# Substitutions at a nanobody interface with a bacterial aspartic protease

The nanobody covered a mixed surface on a clan AA aspartic protease from a Bacteroidota bacterium. One part was a loop carrying the family's Asp-Thr-Gly motif, with exposed backbone and a nearby arginine. Beside it lay a hydrophobic patch of leucine, valine and methionine side chains, bordered by aspartates. All structures and binding outcomes described here were predicted by computation, and none was measured in an experiment.

Target sequence: MFSKRTSINIQMLTIEDDGLHLIVDSEVNGKPCRLLIDTGASRTVFDQNRIFIFIKEGELEQHDKLSTGLGTDSMPTSSTSLSNFNIGELKIENFHAILLDLSHVNASYEKMGYSQIDGVLGSDVLNEYNAIIDYKKRKITLSKKKKK

Starting nanobody: DVQLVESGGGLVQAGGSLRVSCAASGRTSSIHAMGWFRQAPGKEREFVAAILLILKNTYYADSVKGRFTISRDSAKNTVYLQMNSLKPEDTAVYYCAAADDFDVETLARADGYDYWGQGTQVTVSS

Predicted structure:
């Protein structure tokens, strides 16, 4: 049994006081999508302020509170289903996307003259697809796990 | 390992302001979230505020929203909690916490954090 692999160039951006940020280009619902690779984020998230580039209004699912808090919620969350989420040759259908406000990190990008990000590629996707981040070659390699 | 040291606690009159600090040391490059919890005598430890270190998002318990501000000085690996309009109900030991990874579902939960400080006492008098 063989796993399909895809290798994608990553852009390395220096952000003042934050060090090196890694950006990968992807495609969501036929539209270009810029993702910050963040191995410390457990979930892949998309910017609630930019999500309507990719989906129509009315496709949001609103969650009033975080269900796992011990009596205190930090913030209401929204989610949506992305029909197509493609990273290189990797094609993910019907991806359940959590939405967060990314205006704070995007303000840092704007200050430095960088294009904004549309989302954050987190450990859920990185682990599911056996991510290898190669700083020397400036690539991320994703592969499917072997068949069950 | 990661060590967290809080400072800046003290006695303040109701309506006053206080800033507490949390300095992180050790293997701090692995930390992606930091937060503040507090514990009043006879109560469970409760969430106060959190900040994501790369994404810079901030989160607040409803009881402190609009009065408290969490911020970070990345050059010093230090997180602050500016507490304004203090009330006697804010009296507690304030604990700094840090996590290697963050998940939105656990940011308000103590078990979402890997490292803890010793705490600093904040007392708000009438």
């Amino acid at each position: 049994m063989f796993s399909k692999r895809t290798s994608i160039n990553i852009q390395m951006l220096t952000i003042e006081d934050d060090g090196l940020h890694l950006i990968v280009d992807s495609e969501v619902n036929g539209k270009p999508c810029r993702l910050l690779i963040d191995t410390g984020a457990s979930r892949t998230v998309f910017d609630q302020n930019r999500i309507f580039i990719f989906i129509k209004e009315g496709e949001l699912e609103q969650h009033d509170k975080l269900s796992t808090g011990l009596g205190t919620d930090s913030m209401p969350t929204s989610s949506t289903s992305l029909s197509n989420f493609n990273i290189g040759e990797l094609k993910i259908e019907n991806f359940h996307a959590i939405l967060l406000d990314l205006s704070h990190v995007n303000a840092s990008y704007e200050k430095m003259g960088y294009s904004q990000i549309d989302g954050v590629l987190g450990s859920d996707v990185l682990n599911e697809y056996n991510a290898i981040i190669d700083y020397k070659k400036r690539k991320i390699t994703l592969s499917k796990k072997k068949k069950k | 390992d990661v060590q967290l040291v809080e400072s800046g606690g003290g006695l303040v009159q109701a309506g006053g302001s206080l800033r507490v600090s949390c300095a992180a040391s050790g293997r701090t490059s692995s930390i992606h979230a930091m937060g503040w919890f507090r514990q009043a005598p006879g109560k469970e430890r409760e969430f106060v505020a959190a900040i994501l270190l790369i994404l810079k998002n901030t989160y607040y318990a409803d009881s402190v929203k609009g009065r408290f501000t969490i911020s970070r000085d990345s050059a010093k690996n230090t997180v602050y909690l500016q507490m304004n309009s203090l009330k006697p109900e804010d009296t507690a030991v304030y604990y700094c916490a840090a996590a290697d990874d963050f998940d939105v579902e656990t940011l308000a939960r103590a078990d979402g954090y890997d490292y803890w400080g010793q705490g600093t006492q904040v007392t708000v008098s009438s």

Residues are numbered sequentially along each chain, not by an antibody scheme, and every substitution was in the binder.

At the start, the binder's CDR2 loop rested Leu55 against target Leu102, Val105 and Val120, and paired Lys56 with target Asp18. Its CDR3 loop followed the motif loop, with binder Phe102 hydrogen bonded through its backbone to target Gly40 and Ser42.

## 1. p.Asp101Asn

The CDR3 substitution p.Asp101Asn was favored by the calculation over the starting design. Both the old and new residues lay against target Gly40, so the contacts did not explain the gain. Removing a negative charge near the loop bearing target Asp38 may have helped. This variant became the best design so far.

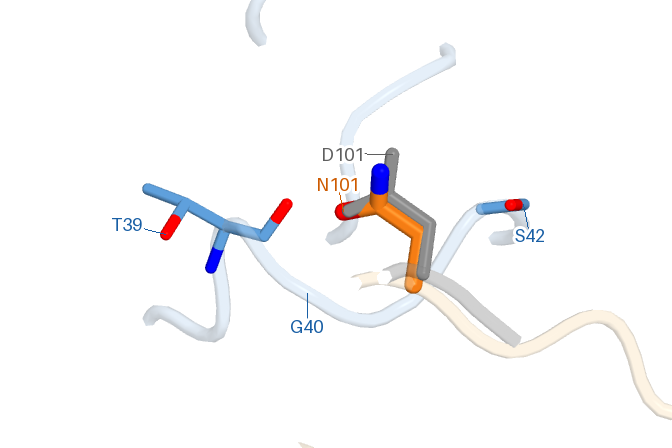
Binder p.Asp101Asn, with the old side chain in gray, the new one in orange, and target Thr39, Gly40 and Ser42 in blue. Dashes in these pictures mark polar contacts in a single prediction; the text goes by what most predictions agree on, which may be fewer bonds.

## 2. p.Asn57Asp

With p.Asn57Asp in CDR2, the nanobody was predicted to bind more weakly than the best design so far. Binder Asn57 had hydrogen bonded to the backbone of target Asp101, whereas aspartate bonded to target His104. Aspartate lacks the amide's hydrogen-bond donor and adds a charge near an acidic residue, probably a poor exchange. Asn57 was kept.

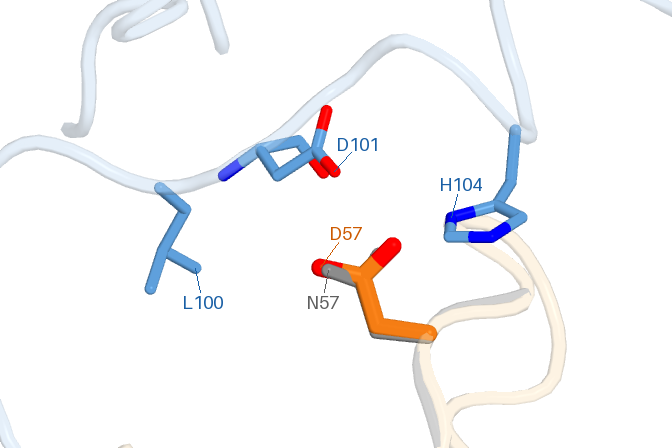
Binder p.Asn57Asp with target Leu100, Asp101 and His104.

## 3. p.Val104Ile

The prediction was essentially unchanged by p.Val104Ile in CDR3. Valine had touched target Leu100, and the larger isoleucine also reached target Met75 and Thr77. There seemed to be room for another methyl group, but wider contact brought no clear benefit, and valine stayed.

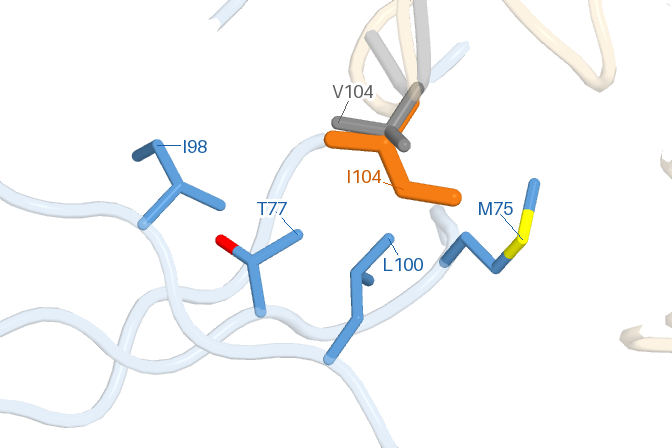
Binder p.Val104Ile among target Met75, Thr77, Ile98 and Leu100.

## 4. p.Asn57Leu

The p.Asn57Leu variant came out far behind in the prediction and was dropped. Leucine settled against target Leu100 but could not make asparagine's hydrogen bond to the backbone of target Asp101. Binder Leu55 also lost contact with target Leu102. Both replacements of binder Asn57 gave up the same hydrogen bond, suggesting that it mattered more than the contacts they offered instead.

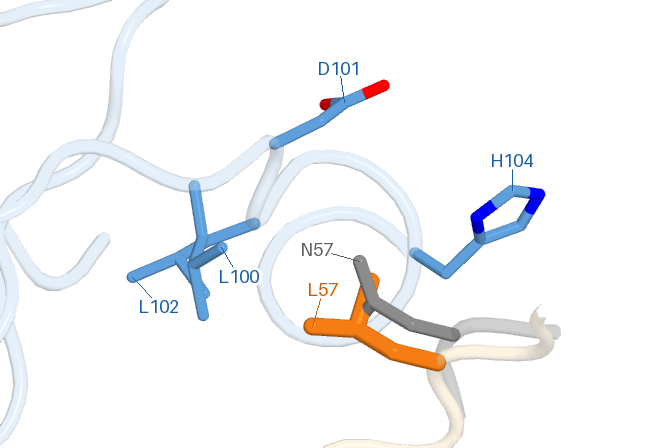
Binder p.Asn57Leu beside target Leu100, Asp101, Leu102 and His104.

## 5. p.Phe102Arg

The calculation strongly disfavored p.Phe102Arg in CDR3. Phenylalanine had lain against target Gly40 and Ala41 while pairing backbone to backbone with Gly40 and Ser42. Arginine retained only a backbone hydrogen bond to target Ser42. Binder Asp103 also left that serine, and binder Glu105 traded its salt bridge with target Arg43 for contact with Thr77. A flexible, charged side chain apparently unsettled this stretch of CDR3, and the ring was retained.

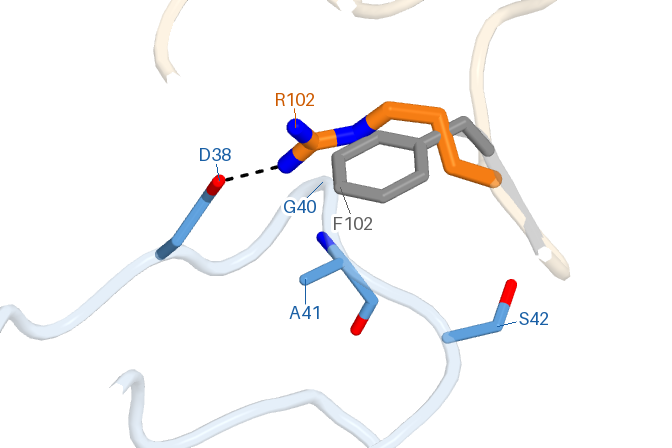
Binder p.Phe102Arg with target Asp38, Gly40, Ala41 and Ser42.

## 6. p.Leu55Gln

Weaker binding was predicted for p.Leu55Gln in CDR2. Glutamine still touched target Val120 and gained a hydrogen bond to target Asp38, but lost leucine's contacts with target Leu102 and Val105. Binder Ile54 newly packed against target Leu36 and Asp38. These gains probably could not repay the cost of placing an amide in a hydrophobic patch. Leucine remained.

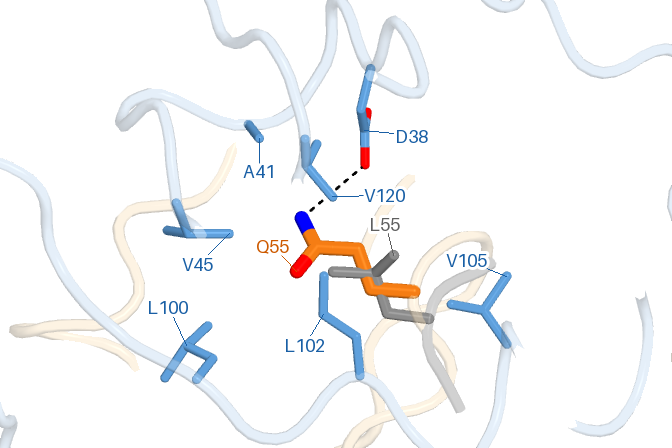
Binder p.Leu55Gln with target residues including Asp38, Leu102, Val105 and Val120.

## 7. p.Tyr59Arg and p.Arg109Lys

Together, p.Tyr59Arg in CDR2 and p.Arg109Lys in CDR3 came out behind in the prediction. Binder Arg59 touched target Met75, as tyrosine had. Binder Arg109 had no consistent partner in the best design so far, and lysine only grazed target Gly69. Contact with target Leu100 passed from binder Val104 to Asn57. The loss could not be assigned to either substitution, and neither was kept.

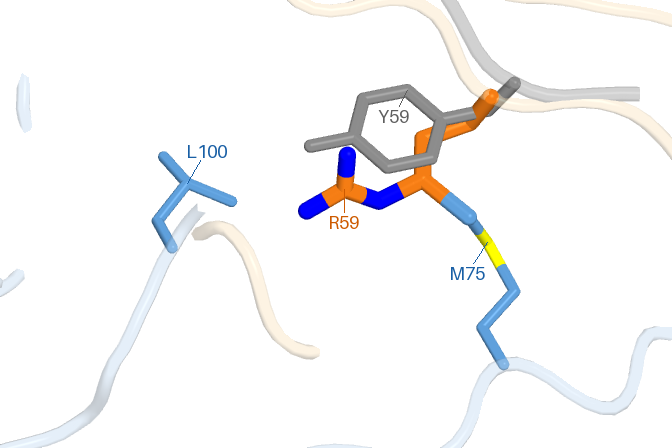
Binder p.Tyr59Arg near target Met75 and Leu100.

## 8. p.Phe102Leu

The variant carrying p.Phe102Leu was predicted to bind much more weakly and was set aside. Leucine preserved the backbone hydrogen bonds and the contact with target Ala41, but neither it nor binder Asn101 packed against target Gly40 any longer. Hydrophobicity alone thus seemed insufficient. Glycine leaves its backbone exposed, and a flat ring probably covered it better than a branched chain.

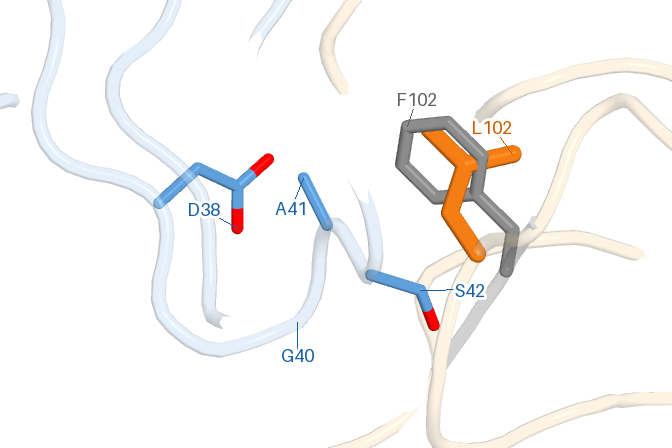
Binder p.Phe102Leu alongside target Asp38, Gly40, Ala41 and Ser42.

## 9. p.Leu55Lys and p.Phe102Tyr

Combining p.Leu55Lys with p.Phe102Tyr was heavily disfavored by the calculation, and the pair was discarded. The nanobody could not be placed reliably, leaving no new contacts to compare with the old ones. Lysine in the hydrophobic patch was a plausible cause, given the glutamine result, but this variant could not separate the two substitutions.

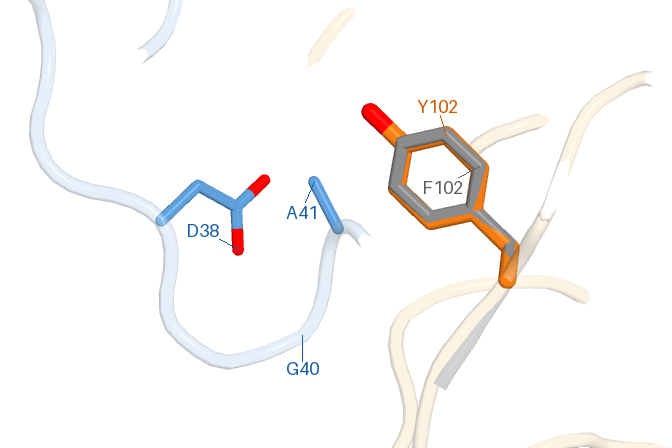
Binder p.Phe102Tyr, laid onto the earlier design's pose, with target Asp38, Gly40 and Ala41.

## 10. p.Tyr59Glu

In the prediction, p.Tyr59Glu came out about level with the best design so far and was not adopted. Glutamate maintained the contact with target Met75. Elsewhere, binder Asp103 gained packing and a salt bridge with target Arg43, binder Asn57 reached target Leu100, and binder Leu55 lost target Leu102. Binder position 59 did not appear to need a ring.

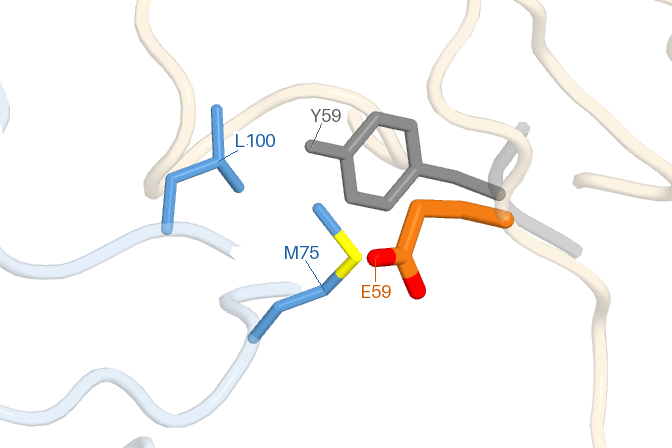
Binder p.Tyr59Glu with target Met75 and Leu100.

## 11. p.Leu55Arg

Far weaker binding was predicted with p.Leu55Arg. Leucine had nestled among target Leu102, Val105 and Val120, but with arginine no trustworthy arrangement of the complex emerged. Taken with glutamine and lysine, this suggested that the patch tolerated polar groups poorly and positive charge even less. Leucine was again retained.

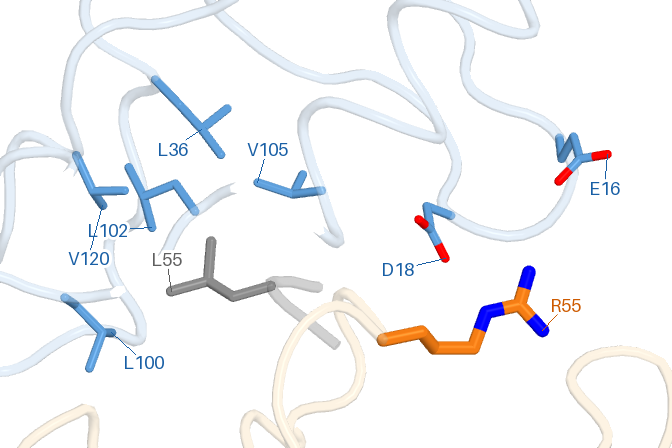
Binder p.Leu55Arg, laid onto the earlier design's pose, with target residues including Leu102, Val105 and Val120.

## 12. p.Glu105Leu

The CDR3 substitution p.Glu105Leu came out ahead in the prediction, giving a new best design so far. Glutamate's salt bridge with target Arg43 gave way to leucine packing against target Arg43 and Thr77. Binder Asp103 took over the salt bridge and lay against the arginine, while binder Asn57 reached target Leu100.

Those neighboring changes had also appeared in variant 10 without a net gain, so leucine's own packing may have made the difference. An arginine offers a hydrocarbon stem as well as a charged tip, and each can take a different partner.

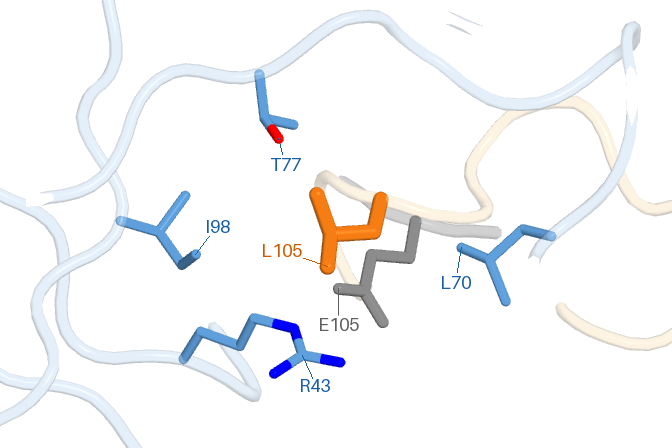
Binder p.Glu105Leu among target Arg43, Leu70, Thr77 and Ile98.

## 13. p.Tyr59Leu and p.Phe102Tyr

With p.Tyr59Leu and p.Phe102Tyr, the nanobody was predicted to bind more tightly, and both were carried forward. Binder Tyr102 kept phenylalanine's packing and backbone bonds and added a hydrogen bond to target Asp38. Binder Leu59 stayed on target Met75, joined by binder Leu52 and Leu107. Meanwhile, binder Val104 left target Leu100, and the binder's framework Asp62 came near the like-charged target Asp73.

The new hydrogen bond, the leucine cluster or both could have produced the gain. The result also pointed toward lysine as the trouble in variant 9.

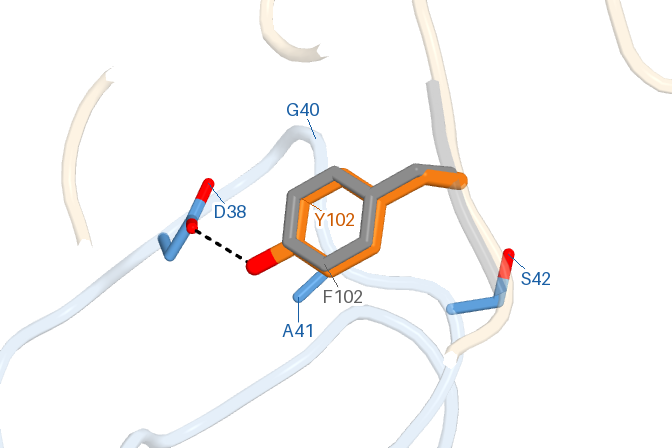
Binder p.Phe102Tyr with target Asp38, Gly40, Ala41 and Ser42.

## 14. p.Asp103Ile

Introducing p.Asp103Ile in CDR3 put the variant far behind in the prediction. Aspartate had packed against target Ser42 and Arg43 and formed a salt bridge with the latter, whereas isoleucine merely brushed Ser42. Binder Leu105 lost the arginine too. A new backbone hydrogen bond between binder Leu55 and target Val105 did not compensate, nor did the return of binder Val104 to target Leu100. The arginine probably needed its remaining acidic partner, which was kept.

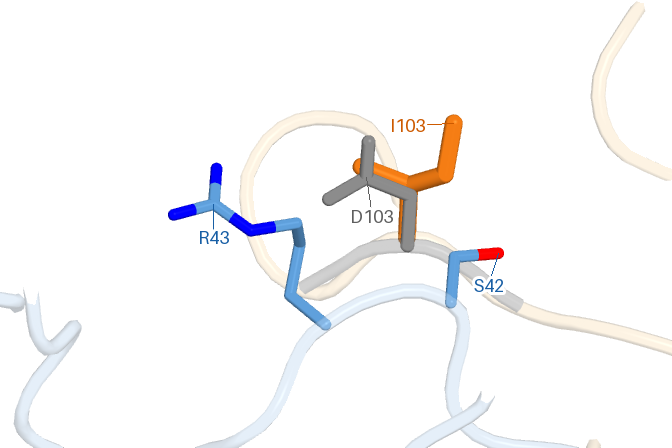
Binder p.Asp103Ile beside target Ser42 and Arg43.

## 15. p.Ile54Arg and p.Asp100Leu

Pairing p.Ile54Arg in CDR2 with p.Asp100Leu in CDR3 left predicted binding about the same. Isoleucine had only skimmed target His21, Leu36, Asp38 and Val105. Arginine packed against target His21 and Leu36 and hydrogen bonded to His21 and the Leu20 backbone. Binder residue 100 grazed target Gly40 in either form, and binder Asp103 lost its packing against target Ser42. The cost of stripping water from arginine may have offset its new bonds, though neither substitution was tested alone. Neither was adopted.

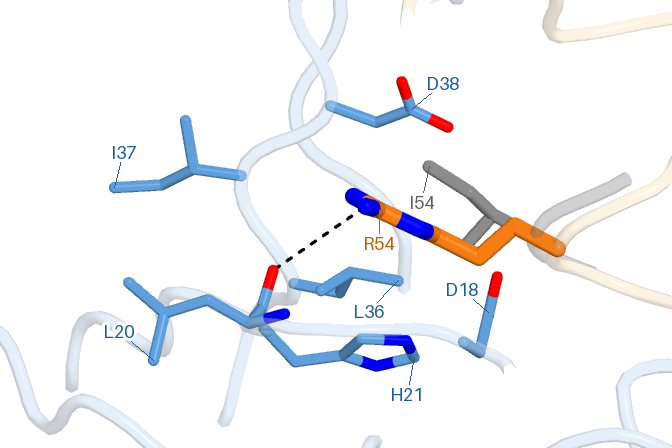
Binder p.Ile54Arg with target residues including Leu20, His21 and Leu36.

## The final design

Variant 13 was the best overall, and the calculation favored it by a wide margin over the start. It carried p.Tyr59Leu, p.Asp101Asn, p.Phe102Tyr and p.Glu105Leu, and its interface was predicted with confidence.

Final nanobody: DVQLVESGGGLVQAGGSLRVSCAASGRTSSIHAMGWFRQAPGKEREFVAAILLILKNTLYADSVKGRFTISRDSAKNTVYLQMNSLKPEDTAVYYCAAADNYDVLTLARADGYDYWGQGTQVTVSS

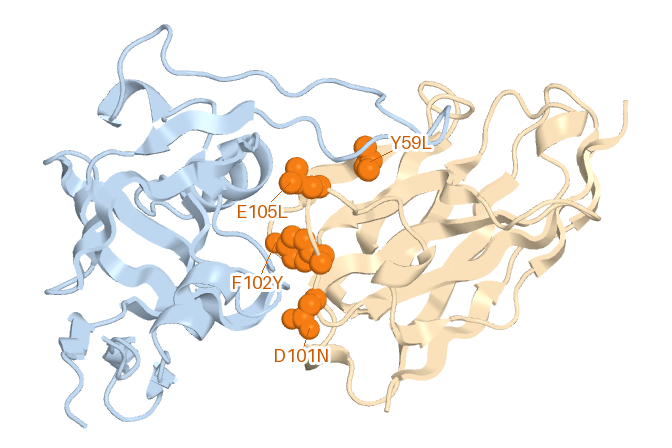
The final complex, with the target in pale blue, the binder in pale orange, and side chains that differ from the start as orange spheres.

## What this target wants from a binder

Along the motif loop, the predictions favored an aromatic residue at binder position 102, covering target Gly40 and Ala41 while its backbone paired with the loop. Tyrosine could also reach target Asp38. Asparagine was preferred to aspartate at binder position 101, and target Arg43 was best served by binder Asp103 for its charge and Leu105 for packing.

In CDR2, the calculation favored hydrophobic Leu55 against target Val120 and the Asn57 amide against the backbone of target Asp101. Binder position 59 was more permissive, with leucine fitting a nonpolar cluster around target Met75. Binder Lys56 kept its salt bridge with target Asp18 but was never varied.

The predictions argued against polar or positive side chains at binder position 55, aspartate or leucine at 57, nonaromatic residues at 102, and removing the last acidic partner of target Arg43. Extra contacts at binder positions 54 and 104 came with no clear predicted gain.